The target was DNA mismatch repair protein MutS from Clostridia, possibly a single domain of it.

Target sequence: MPYSVTIDLHGQTVESAGQLLTQRLKQLSDEVREVTVLHGFHGGTALRDMVRRYKNPRIERKILGLNQGETIFVIIPKSKKKGEM

The starting binder was a 125-residue nanobody: QVQLVESGGGLVQPGGSLRLSCAASGFTFSSYYMNWVRQPPGKGLEWVSDISPRTGRTTYADSVEGRFTIIRDNDKKMVYLQMTSLKTEDTAVYYCARGSFDRDGGDEIIEIDYEGQGTQVTVSS

Structure prediction before any mutation:
Amino acid sequence: MPYSVTIDLHGQTVESAGQLLTQRLKQLSDEVREVTVLHGFHGGTALRDMVRRYKNPRIERKILGLNQGETIFVIIPKSKKKGEM
Amino acid sequence: QVQLVESGGGLVQPGGSLRLSCAASGFTFSSYYMNWVRQPPGKGLEWVSDISPRTGRTTYADSVEGRFTIIRDNDKKMVYLQMTSLKTEDTAVYYCARGSFDRDGGDEIIEIDYEGQGTQVTVSS
């Protein structure tokens, strides 16, 4: 079974979505390398735009353009430091 | 313009191996992240792996870590995906994709585009 994680932001405000992301990223297990963030597209872009700007030290990079309404966070494993890129 | 041509797919049994190839043209290959993505039957696209243009560092989706290896050859403008220990869950159309840096991000943001027809991988007993 894959260790991928999905965080669904539908129904959140921009502010509460950012808080949810921060909470969920703190709770990731050591094995997780990717998180799929569902933020929608058709009802407006406020969540998408927040996700694009969202900063967290666990995020190595963000991958866009694969599916509308989704962004992938590539995650720094807990046993490594973000620094050698 | 930009062309990405995938090949090397086929039918294999669980536990088998395949190597996919991607021929790239129409852009400065050595300047872009290169990616593999896949579309399982009836599902959306899943990101599989990427490789940095500058450092050659590779990253893998959790579902393929330890089983798949992405390789790039800048001289030949080729990307490969070496797949081992294949599972039925790996059944999908596999696409090679170019990744561009987004100029707005403070974090490193990569926008993926793909243009090819893909190559079918079927893992079935």

The site centred on target strand residues E60 to L64, where charged side chains give way to hydrophobic ones, and included neighbouring strands and loops. Numbering is sequential along each chain rather than by an antibody scheme, and residues belong to the binder unless marked as the target's. All structures and outcomes were computational predictions, with no experimental measurements.

## Round 1

The mutations were R to M at position 57, E to Q at 108 and I to F at 112. R57 had formed a salt bridge with target E60, while E108 and I112 lay against target R61 and I63, respectively. Swapped into the starting design, they impaired predicted binding. The variant could not be placed reliably, leaving the cause unresolved.

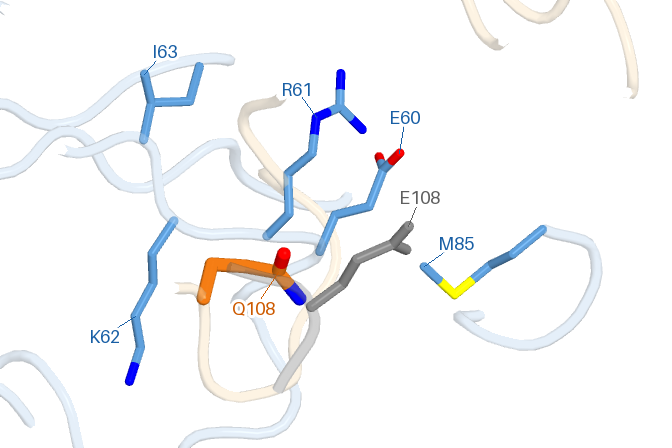
E to Q at position 108, overlaid on the earlier pose near target E60, R61 and K62, with the old side chain gray, the new orange and target residues blue. The close-ups each come from a single predicted structure, whose polar contacts are dashed; a bond that most other predictions lack is treated as absent in the text.

## Round 2

I to V at position 110 was paired with E to T at 111. I110 had made backbone hydrogen bonds with target K62 and L64, and E111 rested on that leucine. The predicted outcome was a large gain of affinity, and this became the running best. V110 kept the backbone bonds, T111 only grazed target L64, and W47 and G105 gained contacts with target E34 and K55, respectively. Smaller, β-branched side chains may have suited the strand pairing, although neither mutation was tested alone.

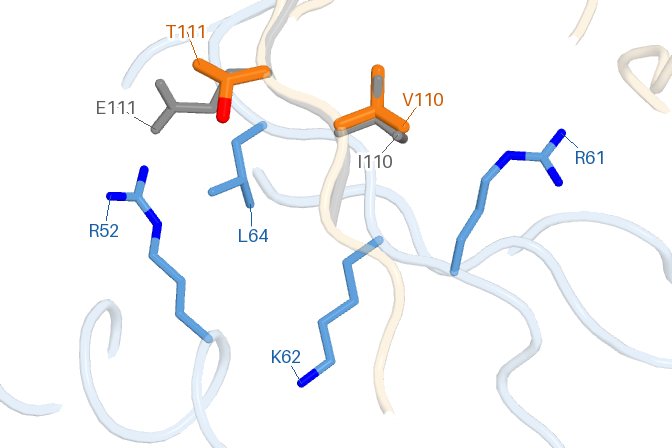
I to V at position 110 and E to T at 111, near target K62 and L64.

## Round 3

This round combined T to S at position 58, R to A at 103 and I to E at 109. Only I109 had held steady contacts, against target K62 and L64. The variant was modelled to bind far worse and had no dependable pose. Placing a carboxylate beside the target leucine was one plausible cost.

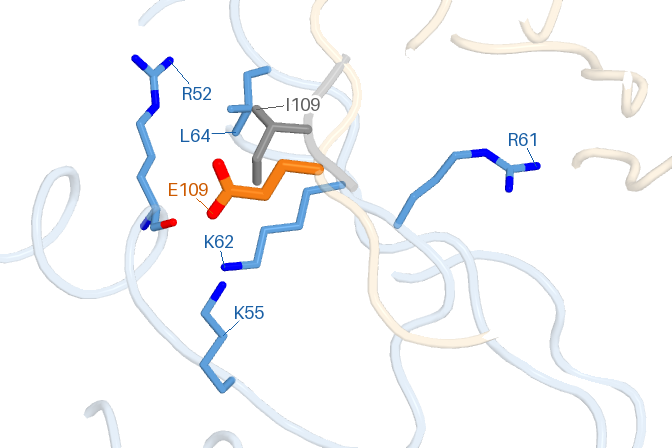
I to E at position 109, near target K62 and L64.

## Round 4

I to L at position 109 altered only the side chain lying against target K62 and L64. The mutation was predicted to weaken binding. L109 touched target R52 and K62 but left L64, while D102 regained a starting salt bridge with target R52. Isoleucine's branching probably fitted this strand better.

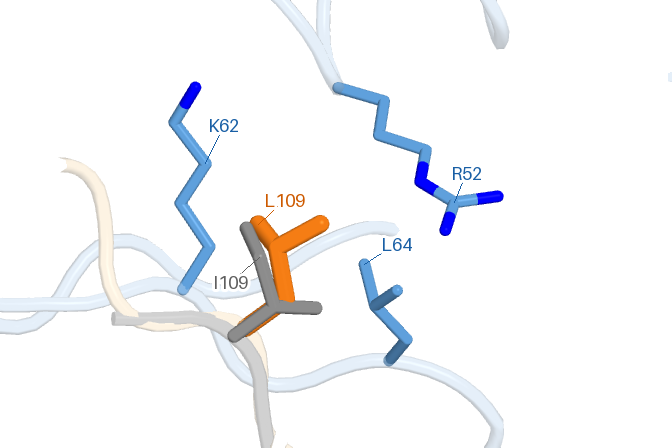
I to L at position 109, near target R52, K62 and L64.

## Round 5

The mutations were R to K at position 57, T to R at 59 and E to L at 108. R57 had paired with target E60, T59 hydrogen-bonded to target R61, and E108 lay against that arginine. Introduced into the running best, they impaired modelled binding. K57 lost the salt bridge, whereas L108 preserved its predecessor's contacts. R59 brought positive charge beside target R61, suggesting repulsion.

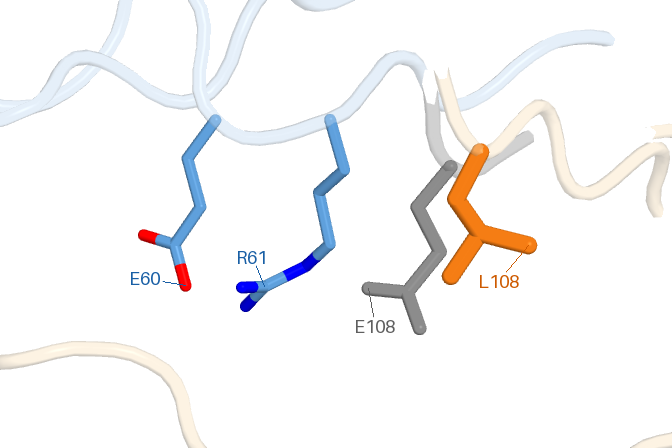
E to L at position 108, near target E60 and R61.

## Round 6

R to E at position 57 accompanied D to Q at 104 and D to S at 107. R57 had paired with target E60, D104 hydrogen-bonded to target K55, and D107 formed salt bridges with target K55 and K62. The prediction was essentially no change in affinity, so the running best stayed. All these interactions disappeared, and E57 sat near the like-charged target E60. They were apparently dispensable, unless the mutations offset one another.

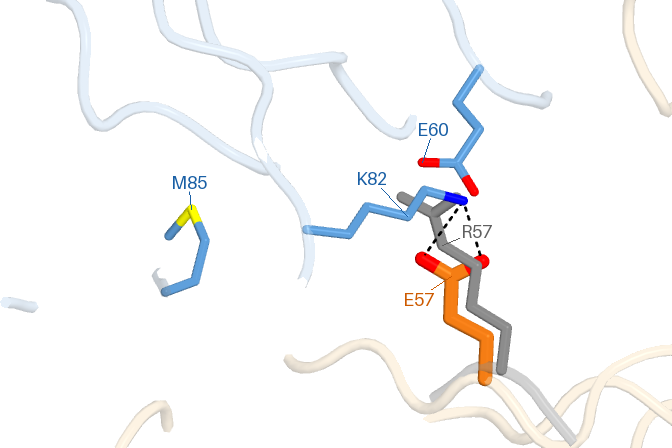
R to E at position 57, near target E60, K82 and M85.

## Round 7

Y to W at position 33 was paired with D to Y at 107. Y33 had rested on target R61, and D107 had engaged target K55 and K62. The variant was expected to bind about equally well and was not kept. W33 retained the arginine contact, while Y107 lay against target K55, I59 and K62 and hydrogen-bonded to the target N56 backbone. These contacts may have compensated for the lost salt bridges.

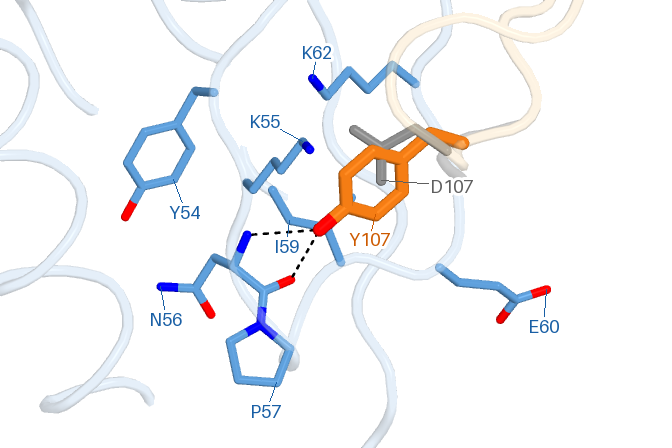
D to Y at position 107, near target K55, N56, I59 and K62.

## Round 8

Y to K at position 33 replaced the ring lying against target R61. This was predicted to weaken binding greatly. No reliable pose emerged, but exchanging aromatic packing for a positive charge beside arginine was a likely cause.

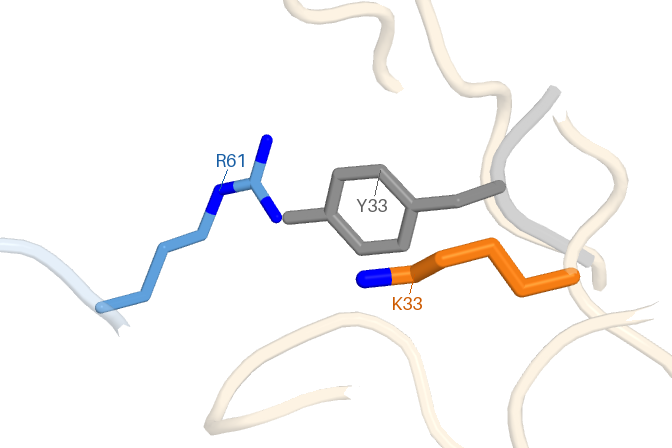
Y to K at position 33, near target R61.

## Round 9

The mutations were T to W at position 59, G to L at 105 and V to D at 110. T59 had contacted target R61 and V74, G105 bonded to target K55, and V110 paired with the target strand. In the running best, they severely impaired predicted binding, and the pose became uncertain. Crowding by tryptophan, lost glycine flexibility or aspartate's poor strand propensity could each have contributed.

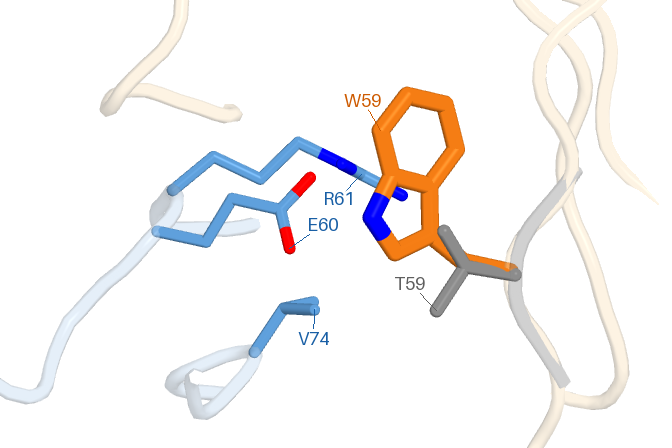
T to W at position 59, overlaid on the earlier pose near target E60, R61 and V74.

## Round 10

Y to R at position 33 again changed the aromatic neighbour of target R61. The predicted outcome was a large loss of affinity. Binder R33 still touched target R61, bringing like charges together, and V110 lost its backbone bond to target K62. Together with the lysine result, this suggested that positive charge was poorly tolerated here.

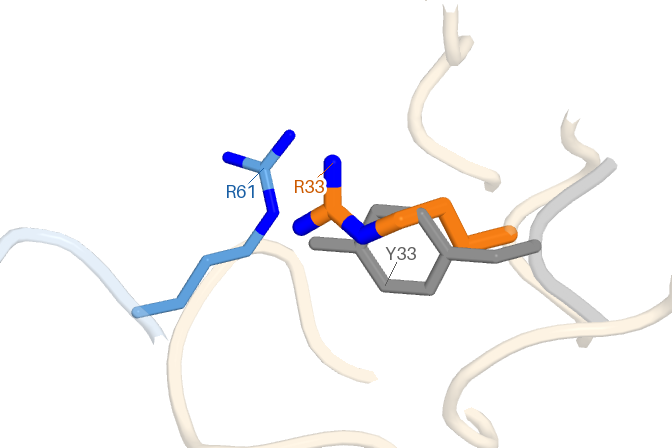
Y to R at position 33, near target R61.

## Round 11

This round combined T to A at position 58, I to L at 109 and T to E at 111. T58 had lacked steady contacts, I109 lay against target K62 and L64, and T111 skimmed the latter. The variant was computed to bind far worse. L109 and E111 both touched target L64, while D107 lost its salt bridge to target K55. The loss exceeded that with L109 alone, suggesting an added cost from E111 or A58.

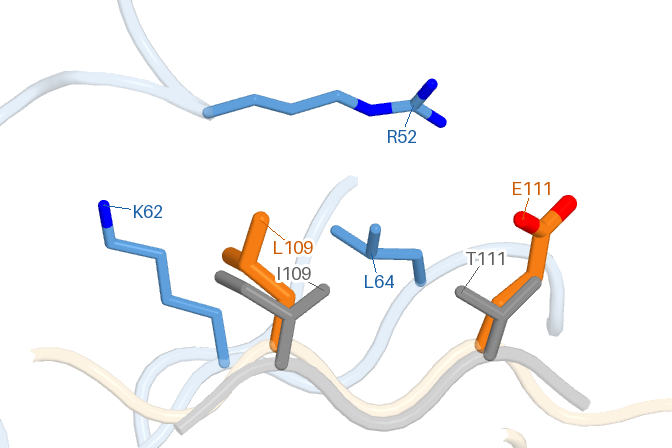
I to L at position 109 and T to E at 111, near target K62 and L64.

## Round 12

Y to K at position 33 accompanied R to K at 57 and I to H at 112. Y33 had contacted target R61, R57 target E60, and I112 target I63 and L66. The set was predicted to weaken binding sharply and gave no trustworthy pose. K33 alone had already done likewise, so little could be inferred about the others.

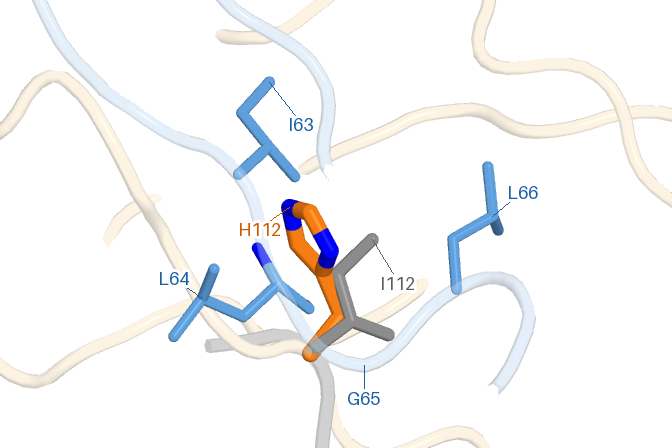
I to H at position 112, overlaid on the earlier pose near target I63 and L66.

## Round 13

D to T at position 107 replaced the salt-bridge partner of target K55 and K62. Swapped into the running best, it boosted predicted binding and was carried forward. T107 hydrogen-bonded to the target I59 backbone and rested against target R61 and K62. E108 added a backbone bond to target E60, Y33 a hydrogen bond to target R61, and D104 a salt bridge to target K55. Threonine favors extended backbones and probably helped lengthen the strand pairing.

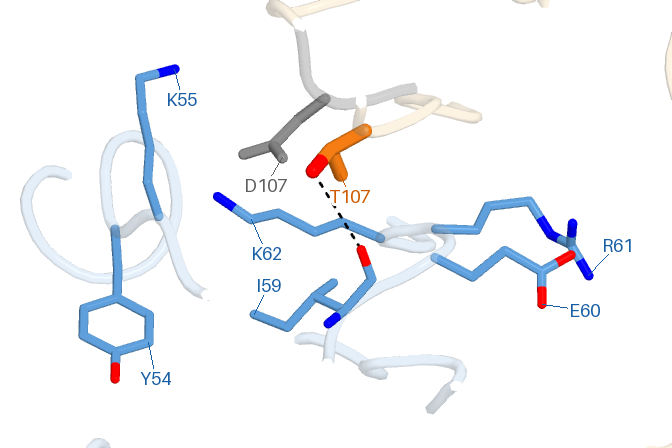
D to T at position 107, near target K55, I59, R61 and K62.

## Round 14

I to F at position 109 was paired with I to L at 112. I109 had touched target K62 and L64, and I112 target I63 and L66. The prediction was a loss of affinity. L112 preserved its contacts, but F109 traded target L64 for R52, and the Y33 hydrogen bond and D104 salt bridge disappeared. The resemblance to round 4 suggested position 109 as a cause without isolating it.

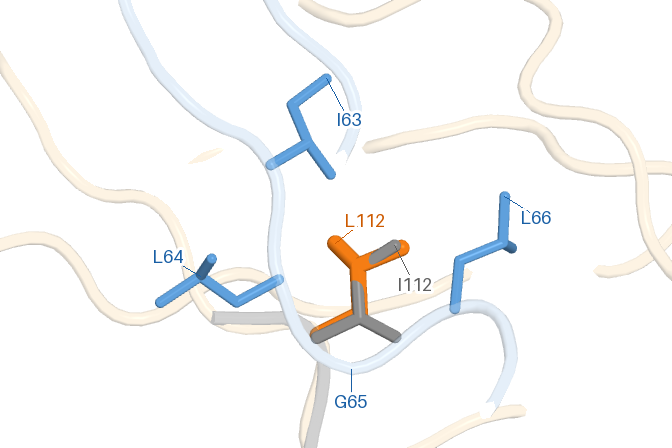
I to L at position 112, near target I63 and L66.

## Round 15

The mutations were E to W at position 108, V to F at 110 and T to M at 111. E108 and V110 had paired with the target backbone and contacted target R61, E108 through a salt bridge, while T111 touched target L64. The variant was modelled to bind far worse, with no well-defined pose. The larger side chains may have crowded the paired strands.

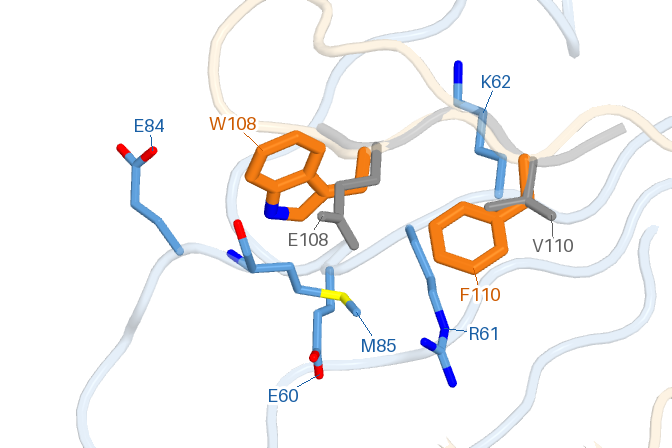
E to W at position 108 and V to F at 110, near target E60, R61 and K62.

## Round 16

This round combined R to K at position 54, F to L at 101 and D to E at 102. None of the old residues had steadily touched the target in the running best. The set was predicted to strengthen binding and was carried forward. The replacements also lacked steady contacts, so the interface did not explain the gain.

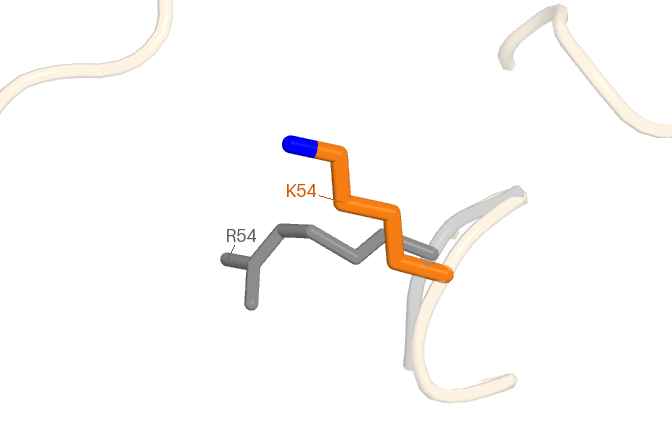
R to K at position 54, with no target residue close enough to draw.

## Round 17

G to N at position 106 added a side chain where glycine had only brushed target E60. Placed in the running best, it scarcely altered predicted binding and was not kept. N106 touched and hydrogen-bonded to target K82, a contact near the chain end that apparently added little.

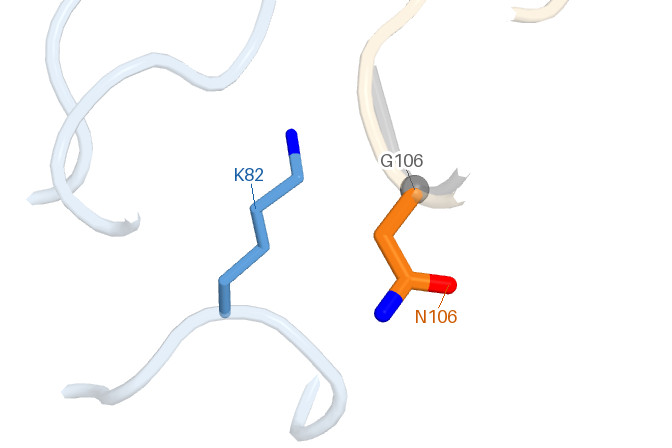
G to N at position 106, near target K82.

## Round 18

G to Q at position 106 changed the same glycine beside target E60. Predicted affinity was about unchanged, and the running best stayed. Q106 made similarly marginal contact, consistent with a tolerant, peripheral position.

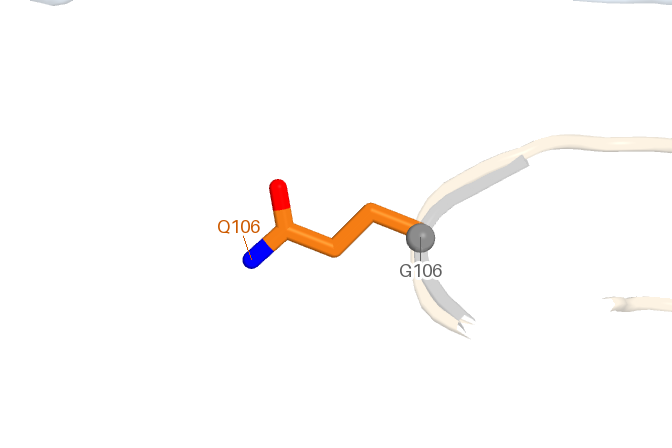
G to Q at position 106, with no target residue close enough to draw.

## Round 19

The mutations were Y to W at position 33, D to V at 50 and D to W at 104. Y33 had hydrogen-bonded to target R61, while D50 and D104 formed salt bridges with target R61 and K55, respectively. The variant was expected to bind far worse. W33 and V50 made no steady contacts, and W104 only grazed target K55. Earlier combinations had tolerated W33 and replacement of D104, making loss of D50 the leading, though unproven, explanation.

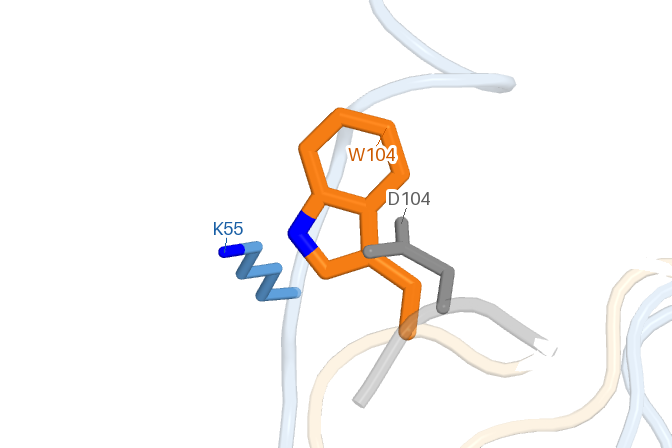
D to W at position 104, near target K55.

## Final design and target preferences

The best design overall came from round 16 and was predicted to bind far better than the start, with a confidently modelled interface. It carried R to K at position 54, F to L at 101, D to E at 102, D to T at 107, I to V at 110 and E to T at 111.

Final sequence: QVQLVESGGGLVQPGGSLRLSCAASGFTFSSYYMNWVRQPPGKGLEWVSDISPKTGRTTYADSVEGRFTIIRDNDKKMVYLQMTSLKTEDTAVYYCARGSLERDGGTEIVTIDYEGQGTQVTVSS

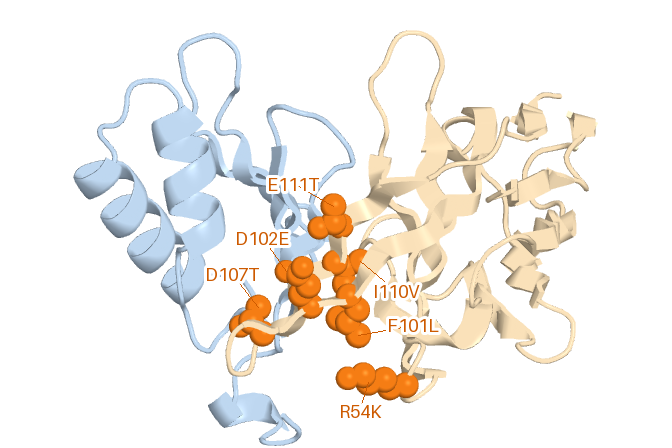
The final complex, with the target pale blue, the binder pale orange and side chains that differ from the start as orange spheres.

The predictions favored a binder whose residues 107 to 112 ran along target I59 to L64, held by backbone hydrogen bonds from positions 108, 110 and 112. Compact, β-branched side chains suited this segment. Single mutations supported threonine at 107 and isoleucine at 109, whereas V110 and T111 were supported as a pair. Hydrophobic V37, L45, W47 and I112 covered target I63 and L66, although the first three were never varied.

Around target R61, the favored arrangement was an aromatic ring at 33, carboxylates at 50 and 108, and a small hydrogen-bonding residue at 59, with the last three varied only in combinations. Position 106 tolerated polar substitutions. The predictions disfavored positive charge at 33 and leucine at 109 and, less certainly, removal of the acid at 50, large residues at 59, and aromatic bulk or negative charge at 109 and 110.